# Side-chain preferences of a minibinder against an ABC transporter ATP-binding protein

The binder covers a surface of an ABC transporter ATP-binding protein that joins a charged loop with exposed backbone, a leucine and tyrosine patch, and a hydrophobic helix end. The binder is a 65-residue helical miniprotein, and all mutations are made in it. Structures and binding effects alike are computed here, not measured.

Target sequence: MSYPVKGEHLHKRFKNQIVLDDVSLTLQEGEIYGLIGPSGSGKTTLVRILLGLEKADSGNVELFEQRPTLNAFRSLGYMAQSDALYNELSAYQNLDFFASIQGMGGKEKKQRILEVAKSVDLEKDLKKNVAQFSGGMKRRLSLAAALVHSPRLYLLDEPTVGLDPMIRRNIWTLFHYLKGKGATIIVTTHVMDEVAQCDRVGLLSEGKIIAQGAPRDLMAQYGVPSVEEIFIAIEKEGAKK

Starting binder: MIDELYEIFENDPPILKHLERIEREVDEALANGQMDDREEARENYLRVYFGEESLREFERRRRRR

Here is the predicted structure of the unmutated complex.
Amino acid sequence: MSYPVKGEHLHKRFKNQIVLDDVSLTLQEGEIYGLIGPSGSGKTTLVRILLGLEKADSGNVELFEQRPTLNAFRSLGYMAQSDALYNELSAYQNLDFFASIQGMGGKEKKQRILEVAKSVDLEKDLKKNVAQFSGGMKRRLSLAAALVHSPRLYLLDEPTVGLDPMIRRNIWTLFHYLKGKGATIIVTTHVMDEVAQCDRVGLLSEGKIIAQGAPRDLMAQYGVPSVEEIFIAIEKEGAKK
Amino acid sequence: MIDELYEIFENDPPILKHLERIEREVDEALANGQMDDREEARENYLRVYFGEESLREFERRRRRR
């Protein structure tokens, strides 16, 4: 059985602050997994450890990628919390660059660039320099850059932050489309409306995953009518005498 | 490996700028205790930020020389 992402008993401390305290998670192929929690809960640190961009103090990380035999496509799409765009280039030039470093060329690259730009509603802005982009436009371009090489695994750190509800809804439609094509997606967010869009969620608080499972199962477990109320129920449970 | 990429792409300013960004992030990761081995960090950061296919193409170009 192949798991695209597996973290086991991950611990991380910065000086006197525990950032991750015995965190374990396993992503199943073809699922959308939501890592949910407030700022400072350890979400970005966990994503970086899973990618190998940050080393845990202890525990194990395995990143399983299924490679087509001679396929040139990159199997991983990563969208960091901070945009890593080239402001002096147009949006098209940014996507062309990121597609090219993933080995894409020719008509296929040009066609894919137009496709991903349309999927994040930037097709009319492709000739505009990124220096002229709003924060929301930069966020959408960063997402398109992570999509352009058609990876099978996406690690997206707060990909909808700062976007209005309509654009956010369209991006989640895109995520479900990618899932339907067999992609595995991990998304970090603190937006409670997005929890219900995930197949499974992990609720990260003070460096621990305090609840994990399908949102519907968690709602049933805690006896609440909405995913937003799961957090309230967990706080009440923790406040018991 | 990253030094060899600078040589291969010496006439491609956008790629060179991207490699400089990767190296700065590696430096920051080491300084902040996020990583503890420079060569491991370079390898992991290249895999994530530069793309696996580009690294394979680099390997192919090395073998042709």
């Amino acid at each position: 059985m192949s798991y695209p992402v597996k973290g086991e008993h991950l611990h991380k401390r910065f000086k006197n602050q525990i950032v991750l305290d015995d965190v374990s998670l396993t992503l199943q192929e073809g699922e959308i997994y939501g890592l949910i929690g407030p700022s400072g809960s350890g979400k970005t640190t966990l994503v970086r450890i899973l990618l190998g961009l940050e080393k845990a103090d202890s525990g194990n990380v395995e990143l399983f990628e299924q490679r087509p035999t001679l396929n040139a496509f990159r199997s991983l799409g990563y969208m960091a919390q901070s945009d890593a765009l080239y402001n002096e280039l147009s949006a098209y030039q940014n996507l062309d660059f990121f597609a090219s470093i993933q080995g894409m060329g020719g008509k296929e690259k040009k066609q894919r660039i137009l496709e991903v730009a349309k999927s994040v509603d930037l097709e009319k802005d492709l000739k505009k320099n990124v220096a002229q982009f709003s924060g929301g436009m930069k966020r959408r371009l960063s997402l398109a850059a992570a999509l352009v090489h058609s990876p099978r695994l996406y690690l997206l750190d707060e990909p909808t932050v700062g976007l209005d509800p309509m654009i956010r809804r369209n991006i989640w439609t895109l995520f479900h489309y990618l899932k339907g094509k067999g992609a595995t997606i991990i998304v970090t967010t603190h937006v409670m409306d997005e929890v219900a869009q995930c197949d499974r969620v992990g609720l990260l608080s003070e460096g621990k995953i305090i609840a994990q499972g399908a949102p519907r199962d968690l709602m049933a477990q805690y006896g609440v009518p909405s995913v937003e109320e799961i957090f309230i129920a967990i706080e009440k449970e923790g406040a018991k005498k | 490996m990253i030094d060899e990429l600078y040589e291969i792409f010496e006439n491609d300013p956008p790629i060179l700028k991207h490699l400089e960004r990767i190296e700065r992030e590696v430096d920051e990761a080491l300084a902040n205790g996020q990583m503890d081995d420079r060569e491991e960090a370079r390898e992991n950061y290249l895999r994530v930020y530069f793309g696996e296919e580009s690294l394979r193409e680099f390997e192919r170009r090395r073998r042709r020389r």

Each variant is compared with its parent, the best design so far.

## The central patch and its flanking loops

The first variant has aspartate in place of both Asn32 and Glu52, isoleucine in place of Tyr45 and phenylalanine in place of Tyr49. The predicted verdict is a large loss, with no reliable binding geometry. Isoleucine cannot reproduce Tyr45's hydrogen bonds to target Arg48 and the Leu53 backbone, and the shorter Asp52 may miss its salt bridge to target Arg74.

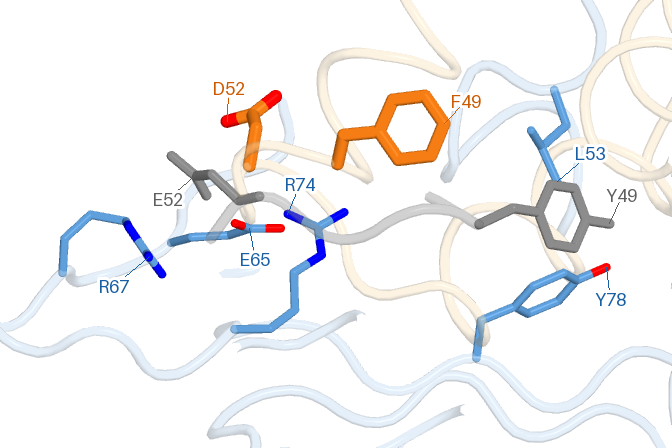
Phenylalanine in place of Tyr49 and aspartate in place of Glu52 are overlaid on the parent's pose, with old side chains gray, new ones orange and target Leu53, Glu65, Arg74 and Tyr78 blue. The close-ups each come from a single predicted structure, whose polar contacts are dashed; the text follows the consensus of the predictions, so the two can differ.

As long as it carries valine in place of His18, alanine in place of Arg21 and tyrosine in place of both Gln34 and Met35, the binder is expected to fall far below the parent. Its placement becomes uncertain, perhaps because side-chain hydrogen bonds to target Tyr86, Ala84 and Arg48 are removed together.

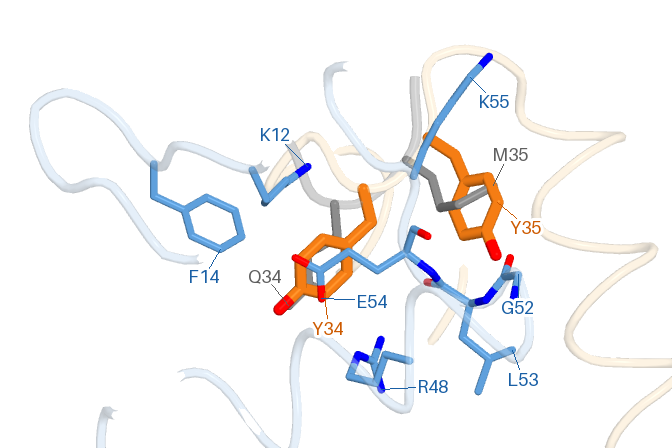
Tyrosines in place of Gln34 and Met35 are overlaid on the parent's pose near target Arg48 and Leu53.

Once threonine stands in place of Pro14, isoleucine in place of Arg21, asparagine in place of Asp36 and glutamate in place of Arg56, predicted affinity is much lower. No dependable complex emerges. Neutral Asn36 cannot keep the salt bridge to target Lys55, and threonine may suit target Phe97 less than proline does.

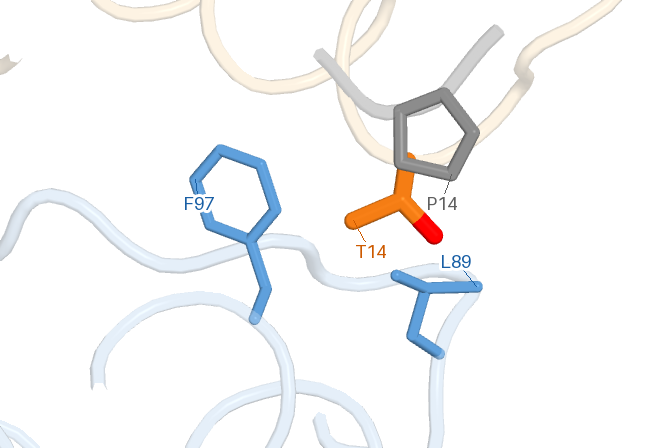
Threonine in place of Pro14 appears with target Leu89 and Phe97.

Arginine in place of Gln34, with threonine in place of Ser54, seems to help modelled binding, and this variant becomes the parent. Arg34 retains the backbone hydrogen bond to target Lys55 and lies against target Arg48 despite their like charges, while Thr54 still bonds to the target's Ile101 backbone. Arg48 loses its hydrogen bonds to binder positions 34 and 45, so the contacts do not readily explain the gain.

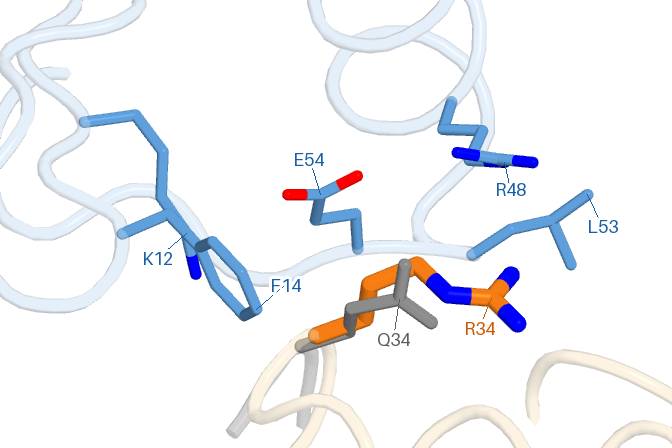
Arginine in place of Gln34 appears with target Phe14, Arg48 and Glu54.

## Around target Tyr86 and Phe97

The binder with tyrosine in place of both Lys17 and Arg21, asparagine in place of Arg34 and lysine in place of Phe50 is predicted to underperform the parent greatly. It cannot be placed reliably. Two rings may fit poorly where flexible side chains met target Tyr86 and Ala84, and asparagine offers less packing surface than arginine.

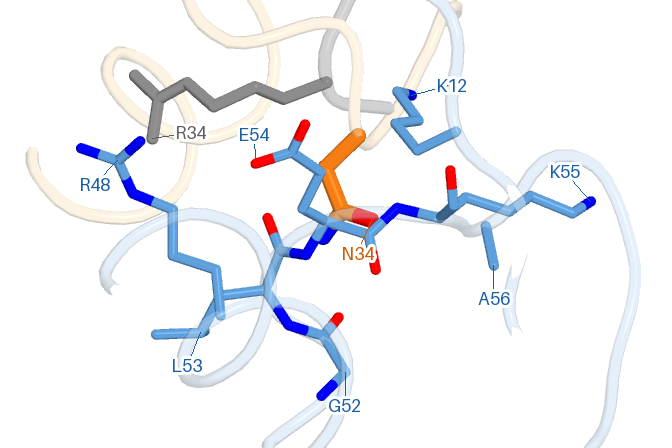
Asparagine in place of Arg34 is overlaid on the parent's pose near target Arg48 and Glu54.

When methionine is put in place of His18 and tyrosine in place of Gly51, computed affinity falls sharply. The binding mode is unresolved. Methionine lacks histidine's means of hydrogen bonding to target Tyr86, and losing glycine may strain the binder's loop.

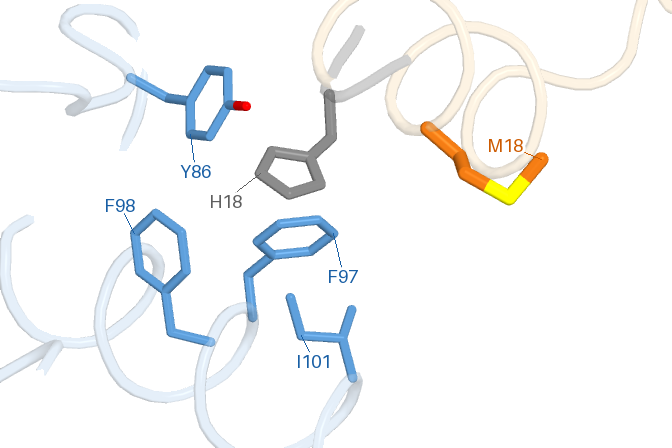
Methionine in place of His18 is overlaid on the parent's pose near target Tyr86 and Phe97.

For leucine in place of His18, glutamate in place of Arg34, phenylalanine in place of Val48 and serine in place of Thr54, the predicted verdict is a large loss. No trustworthy pose results. Leucine's side chain cannot hydrogen bond to target Tyr86, and phenylalanine may crowd target Leu53 and Tyr78.

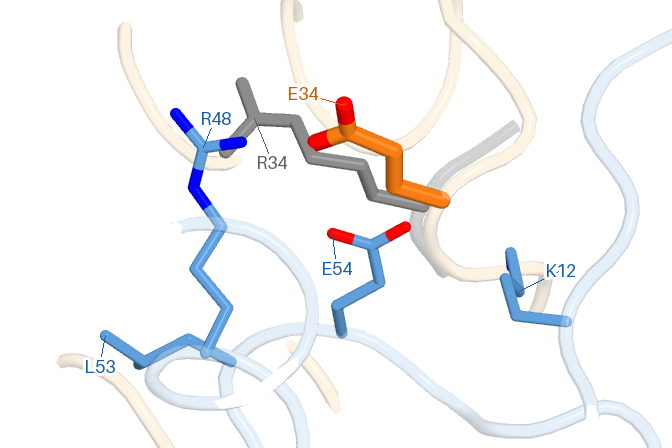
Glutamate in place of Arg34 is overlaid on the parent's pose near target Arg48 and Glu54.

Provided it has leucine in place of Pro14, glutamate in place of His18, glutamine in place of Asn32 and isoleucine in place of Arg62, the binder is expected to outbind the parent. All four carry forward. Leu14 reaches target Leu89 as well as Phe97, and Glu18 keeps a hydrogen bond to target Tyr86 while adding another through its backbone. Binder Tyr49 and Phe50 gain contacts with target Gln102 and Ile101, respectively. Any of these may contribute.

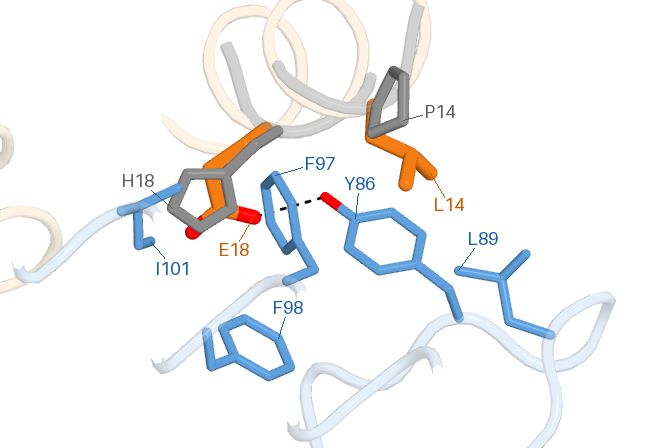
Glutamate in place of His18 and leucine in place of Pro14 appear with target Tyr86, Leu89 and Phe97.

Once glutamate is in place of Arg21 and methionine in place of Glu53, predicted affinity is far lower. The binder adopts a different pose, in which position 21 leaves target Ala84 and Met53 grazes it instead. The charge reversal may disfavor the original arrangement.

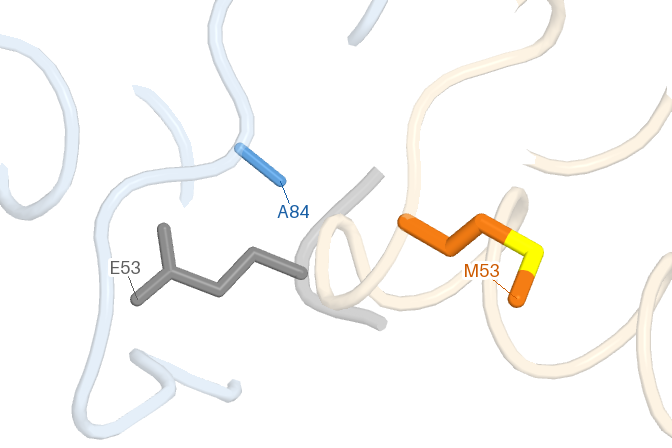
Methionine in place of Glu53 appears near target Ala84, with the parent overlaid on the new pose.

## The helix end at target Ile101

Methionine in place of Ile15, with arginine in place of Glu57, appears to help predicted binding, and both pass into the new parent. Whereas Ile15 only brushed target Phe97, Met15 rests against target Ile101. Position 57 gains a hydrogen bond to the Ile101 backbone, plausibly because arginine can donate to a carbonyl and glutamate cannot. Binder Val48 also reaches target Leu51.

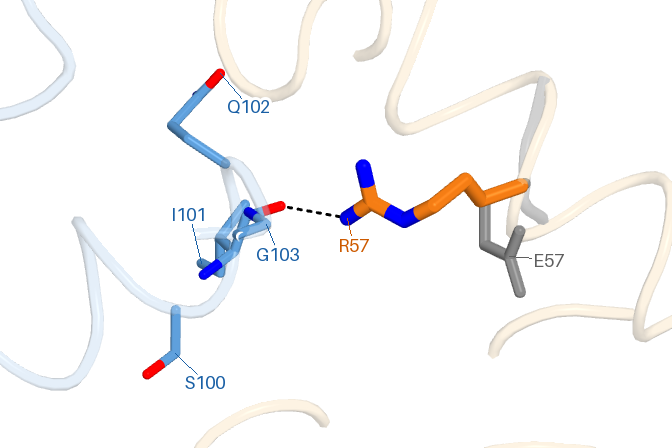
Arginine in place of Glu57 appears with target Ser100, Ile101 and Gln102.

The binder with phenylalanine in place of Glu53 and isoleucine in place of Thr54 is predicted to underperform the parent. Both residues touch more of the target, but positions 54 and 57 lose their hydrogen bonds to the target's Ile101 backbone. The added packing apparently does not compensate.

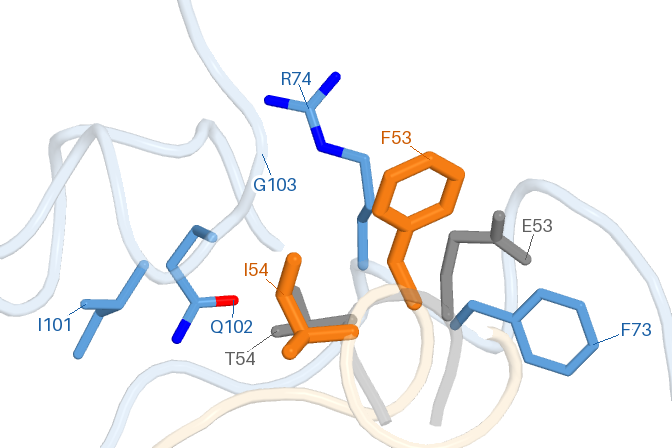
Isoleucine in place of Thr54 and phenylalanine in place of Glu53 appear with target Phe73, Arg74 and Ile101.

When proline is put in place of Tyr49 and phenylalanine in place of Arg56, modelled affinity drops steeply. Position 49 loses target Tyr78, and binder Val48, Phe50 and Thr54 each lose a contact, suggesting that proline distorts its helix. Position 56 has no lasting target contact in either form.

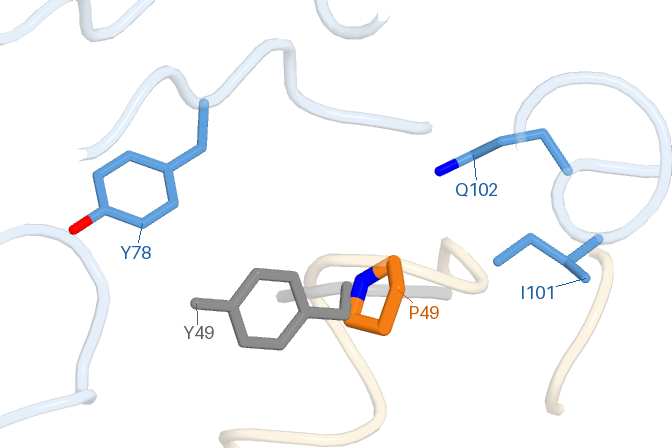
Proline in place of Tyr49 appears with target Tyr78, Ile101 and Gln102.

## The charged loop and the aromatic contacts

For valine in place of Leu14, serine in place of Gln32 and tyrosine in place of both Arg34 and Met35, the computed verdict is a large loss. No convincing complex forms. Valine may fall short of target Leu89, and the rings may fit poorly along target Leu53 and Glu54.

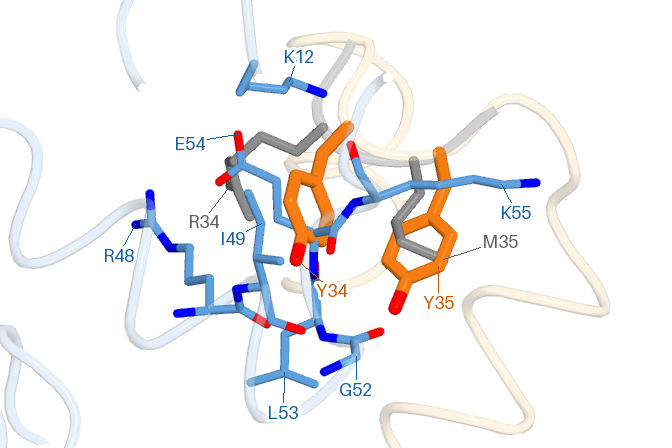
Tyrosines in place of Arg34 and Met35 are overlaid on the parent's pose near target Leu53 and Glu54.

As long as it includes arginine in place of both Met15 and Glu53, glutamine in place of Glu18 and tyrosine in place of Arg56, the binder is expected to trail the parent. Positions 15 and 18 keep their contacts. The cost may come from Arg53 approaching the like-charged target Arg74, or from contacts lost by binder Val48 and Phe50, although others appear elsewhere.

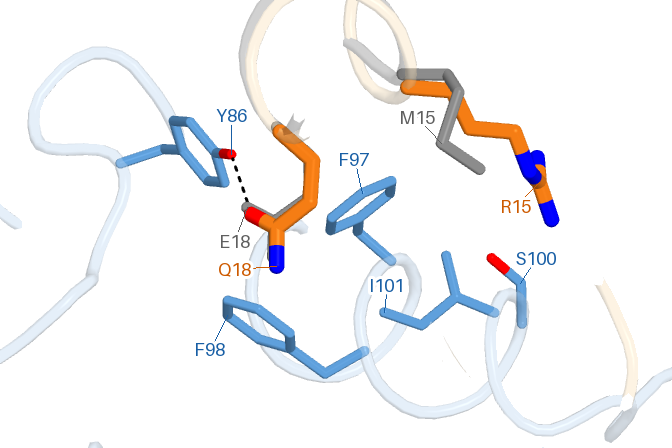
Glutamine in place of Glu18 and arginine in place of Met15 appear with target Tyr86, Phe97 and Ile101.

Phenylalanine in place of Gln32, with aspartate in place of Glu40, seems neutral for predicted binding, and the parent stays. Position 32 still only skims target Phe14. The shorter Asp40 loses the salt bridge to target Lys55, which may be dispensable because binder Asp36 also pairs with that lysine.

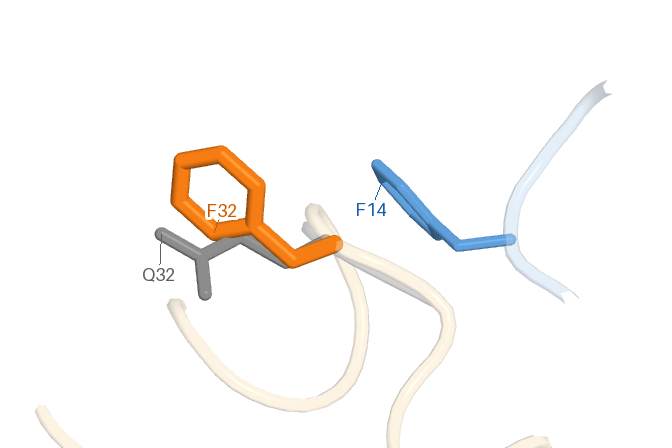
Phenylalanine in place of Gln32 appears with target Phe14.

The binder with histidine in place of Arg21 and glutamine in place of Arg34 is predicted to fall far short of the parent. Its pose is uncertain. The arginines' packing against target Ala84 and Arg48 may matter, though the starting design accommodates Gln34, which casts more suspicion on His21 or on the combination.

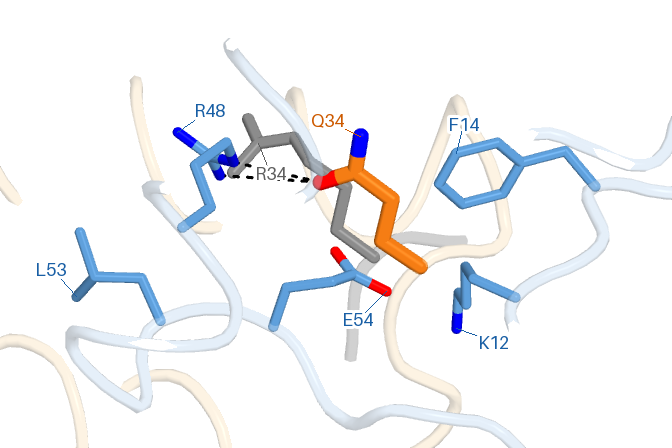
Glutamine in place of Arg34 appears with target Phe14, Arg48 and Glu54.

When lysine is put in place of Glu18 and leucine in place of Glu40, computed affinity falls greatly. No reliable placement is found. Lysine may disrupt hydrogen bonding to target Tyr86, while leucine puts a nonpolar group where a salt bridge met target Lys55.

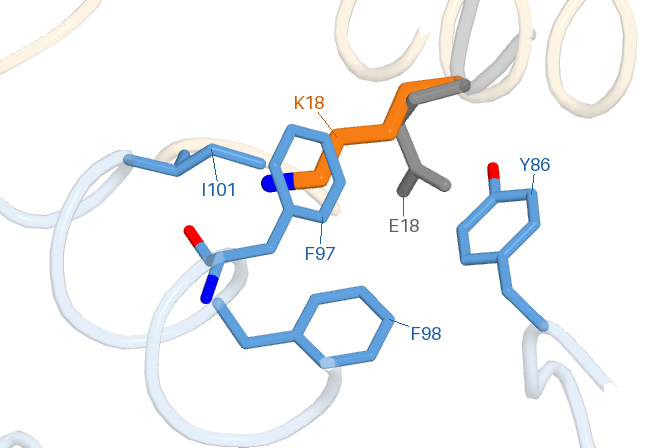
Lysine in place of Glu18 is overlaid on the parent's pose near target Tyr86 and Phe97.

For methionine in place of Tyr49 and alanine in place of Arg57, the predicted verdict is a loss. Met49 preserves the contacts with target Tyr78 and Gln102, but Ala57 gives up the hydrogen bond to target Ile101. This may contribute, alongside contacts lost by binder Tyr45, Phe50 and Thr54.

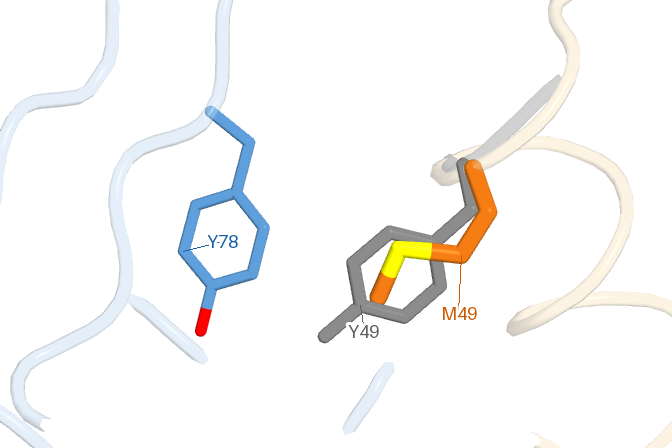
Methionine in place of Tyr49 appears with target Tyr78.

## The whole interface

The best design is the parent that acquired Met15 and Arg57, which also carries Leu14, Glu18, Gln32, Arg34, Thr54 and Ile62. It is predicted to bind far better than the start, with a confidently modelled interface.

Final binder: MIDELYEIFENDPLMLKELERIEREVDEALAQGRMDDREEARENYLRVYFGEETLRRFERRIRRR

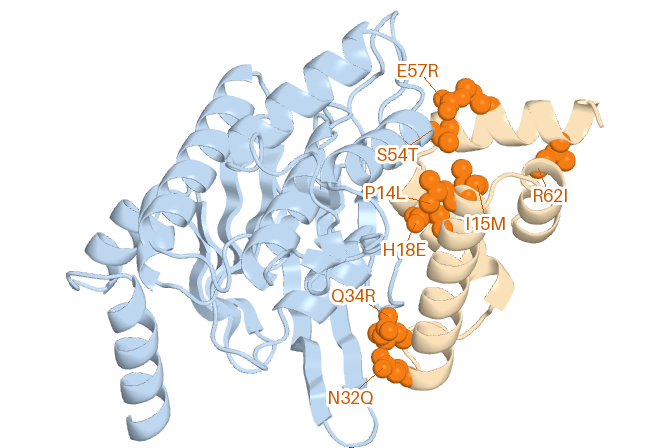
The final complex shows the target in pale blue and the binder in pale orange, with side chains that differ from the start as orange spheres.

Because mutations always come in groups, preferences at single positions remain inferences. The predictions favor sizeable nonpolar side chains at binder positions 14 and 15 against target Leu89, Phe97 and Ile101, a hydrogen-bond acceptor such as glutamate at 18 for target Tyr86, and arginine at 21. Along the target loop from Gly52 to Lys55, they favor long, flexible side chains in binder Arg34 and Met35, an acid at 36, and backbone hydrogen bonds from Asn44 and Tyr45. Binder Val48, Tyr49 and Phe50 supply hydrophobic packing, while side-chain donors at 54 and 57 suit the target's Ile101 backbone.

The predictions disfavor variants that replace binder Arg21, put a nonpolar residue or lysine at 18, pair tyrosines at 34 and 35, place proline at 49, or give up the hydrogen bonds at the target's helix end.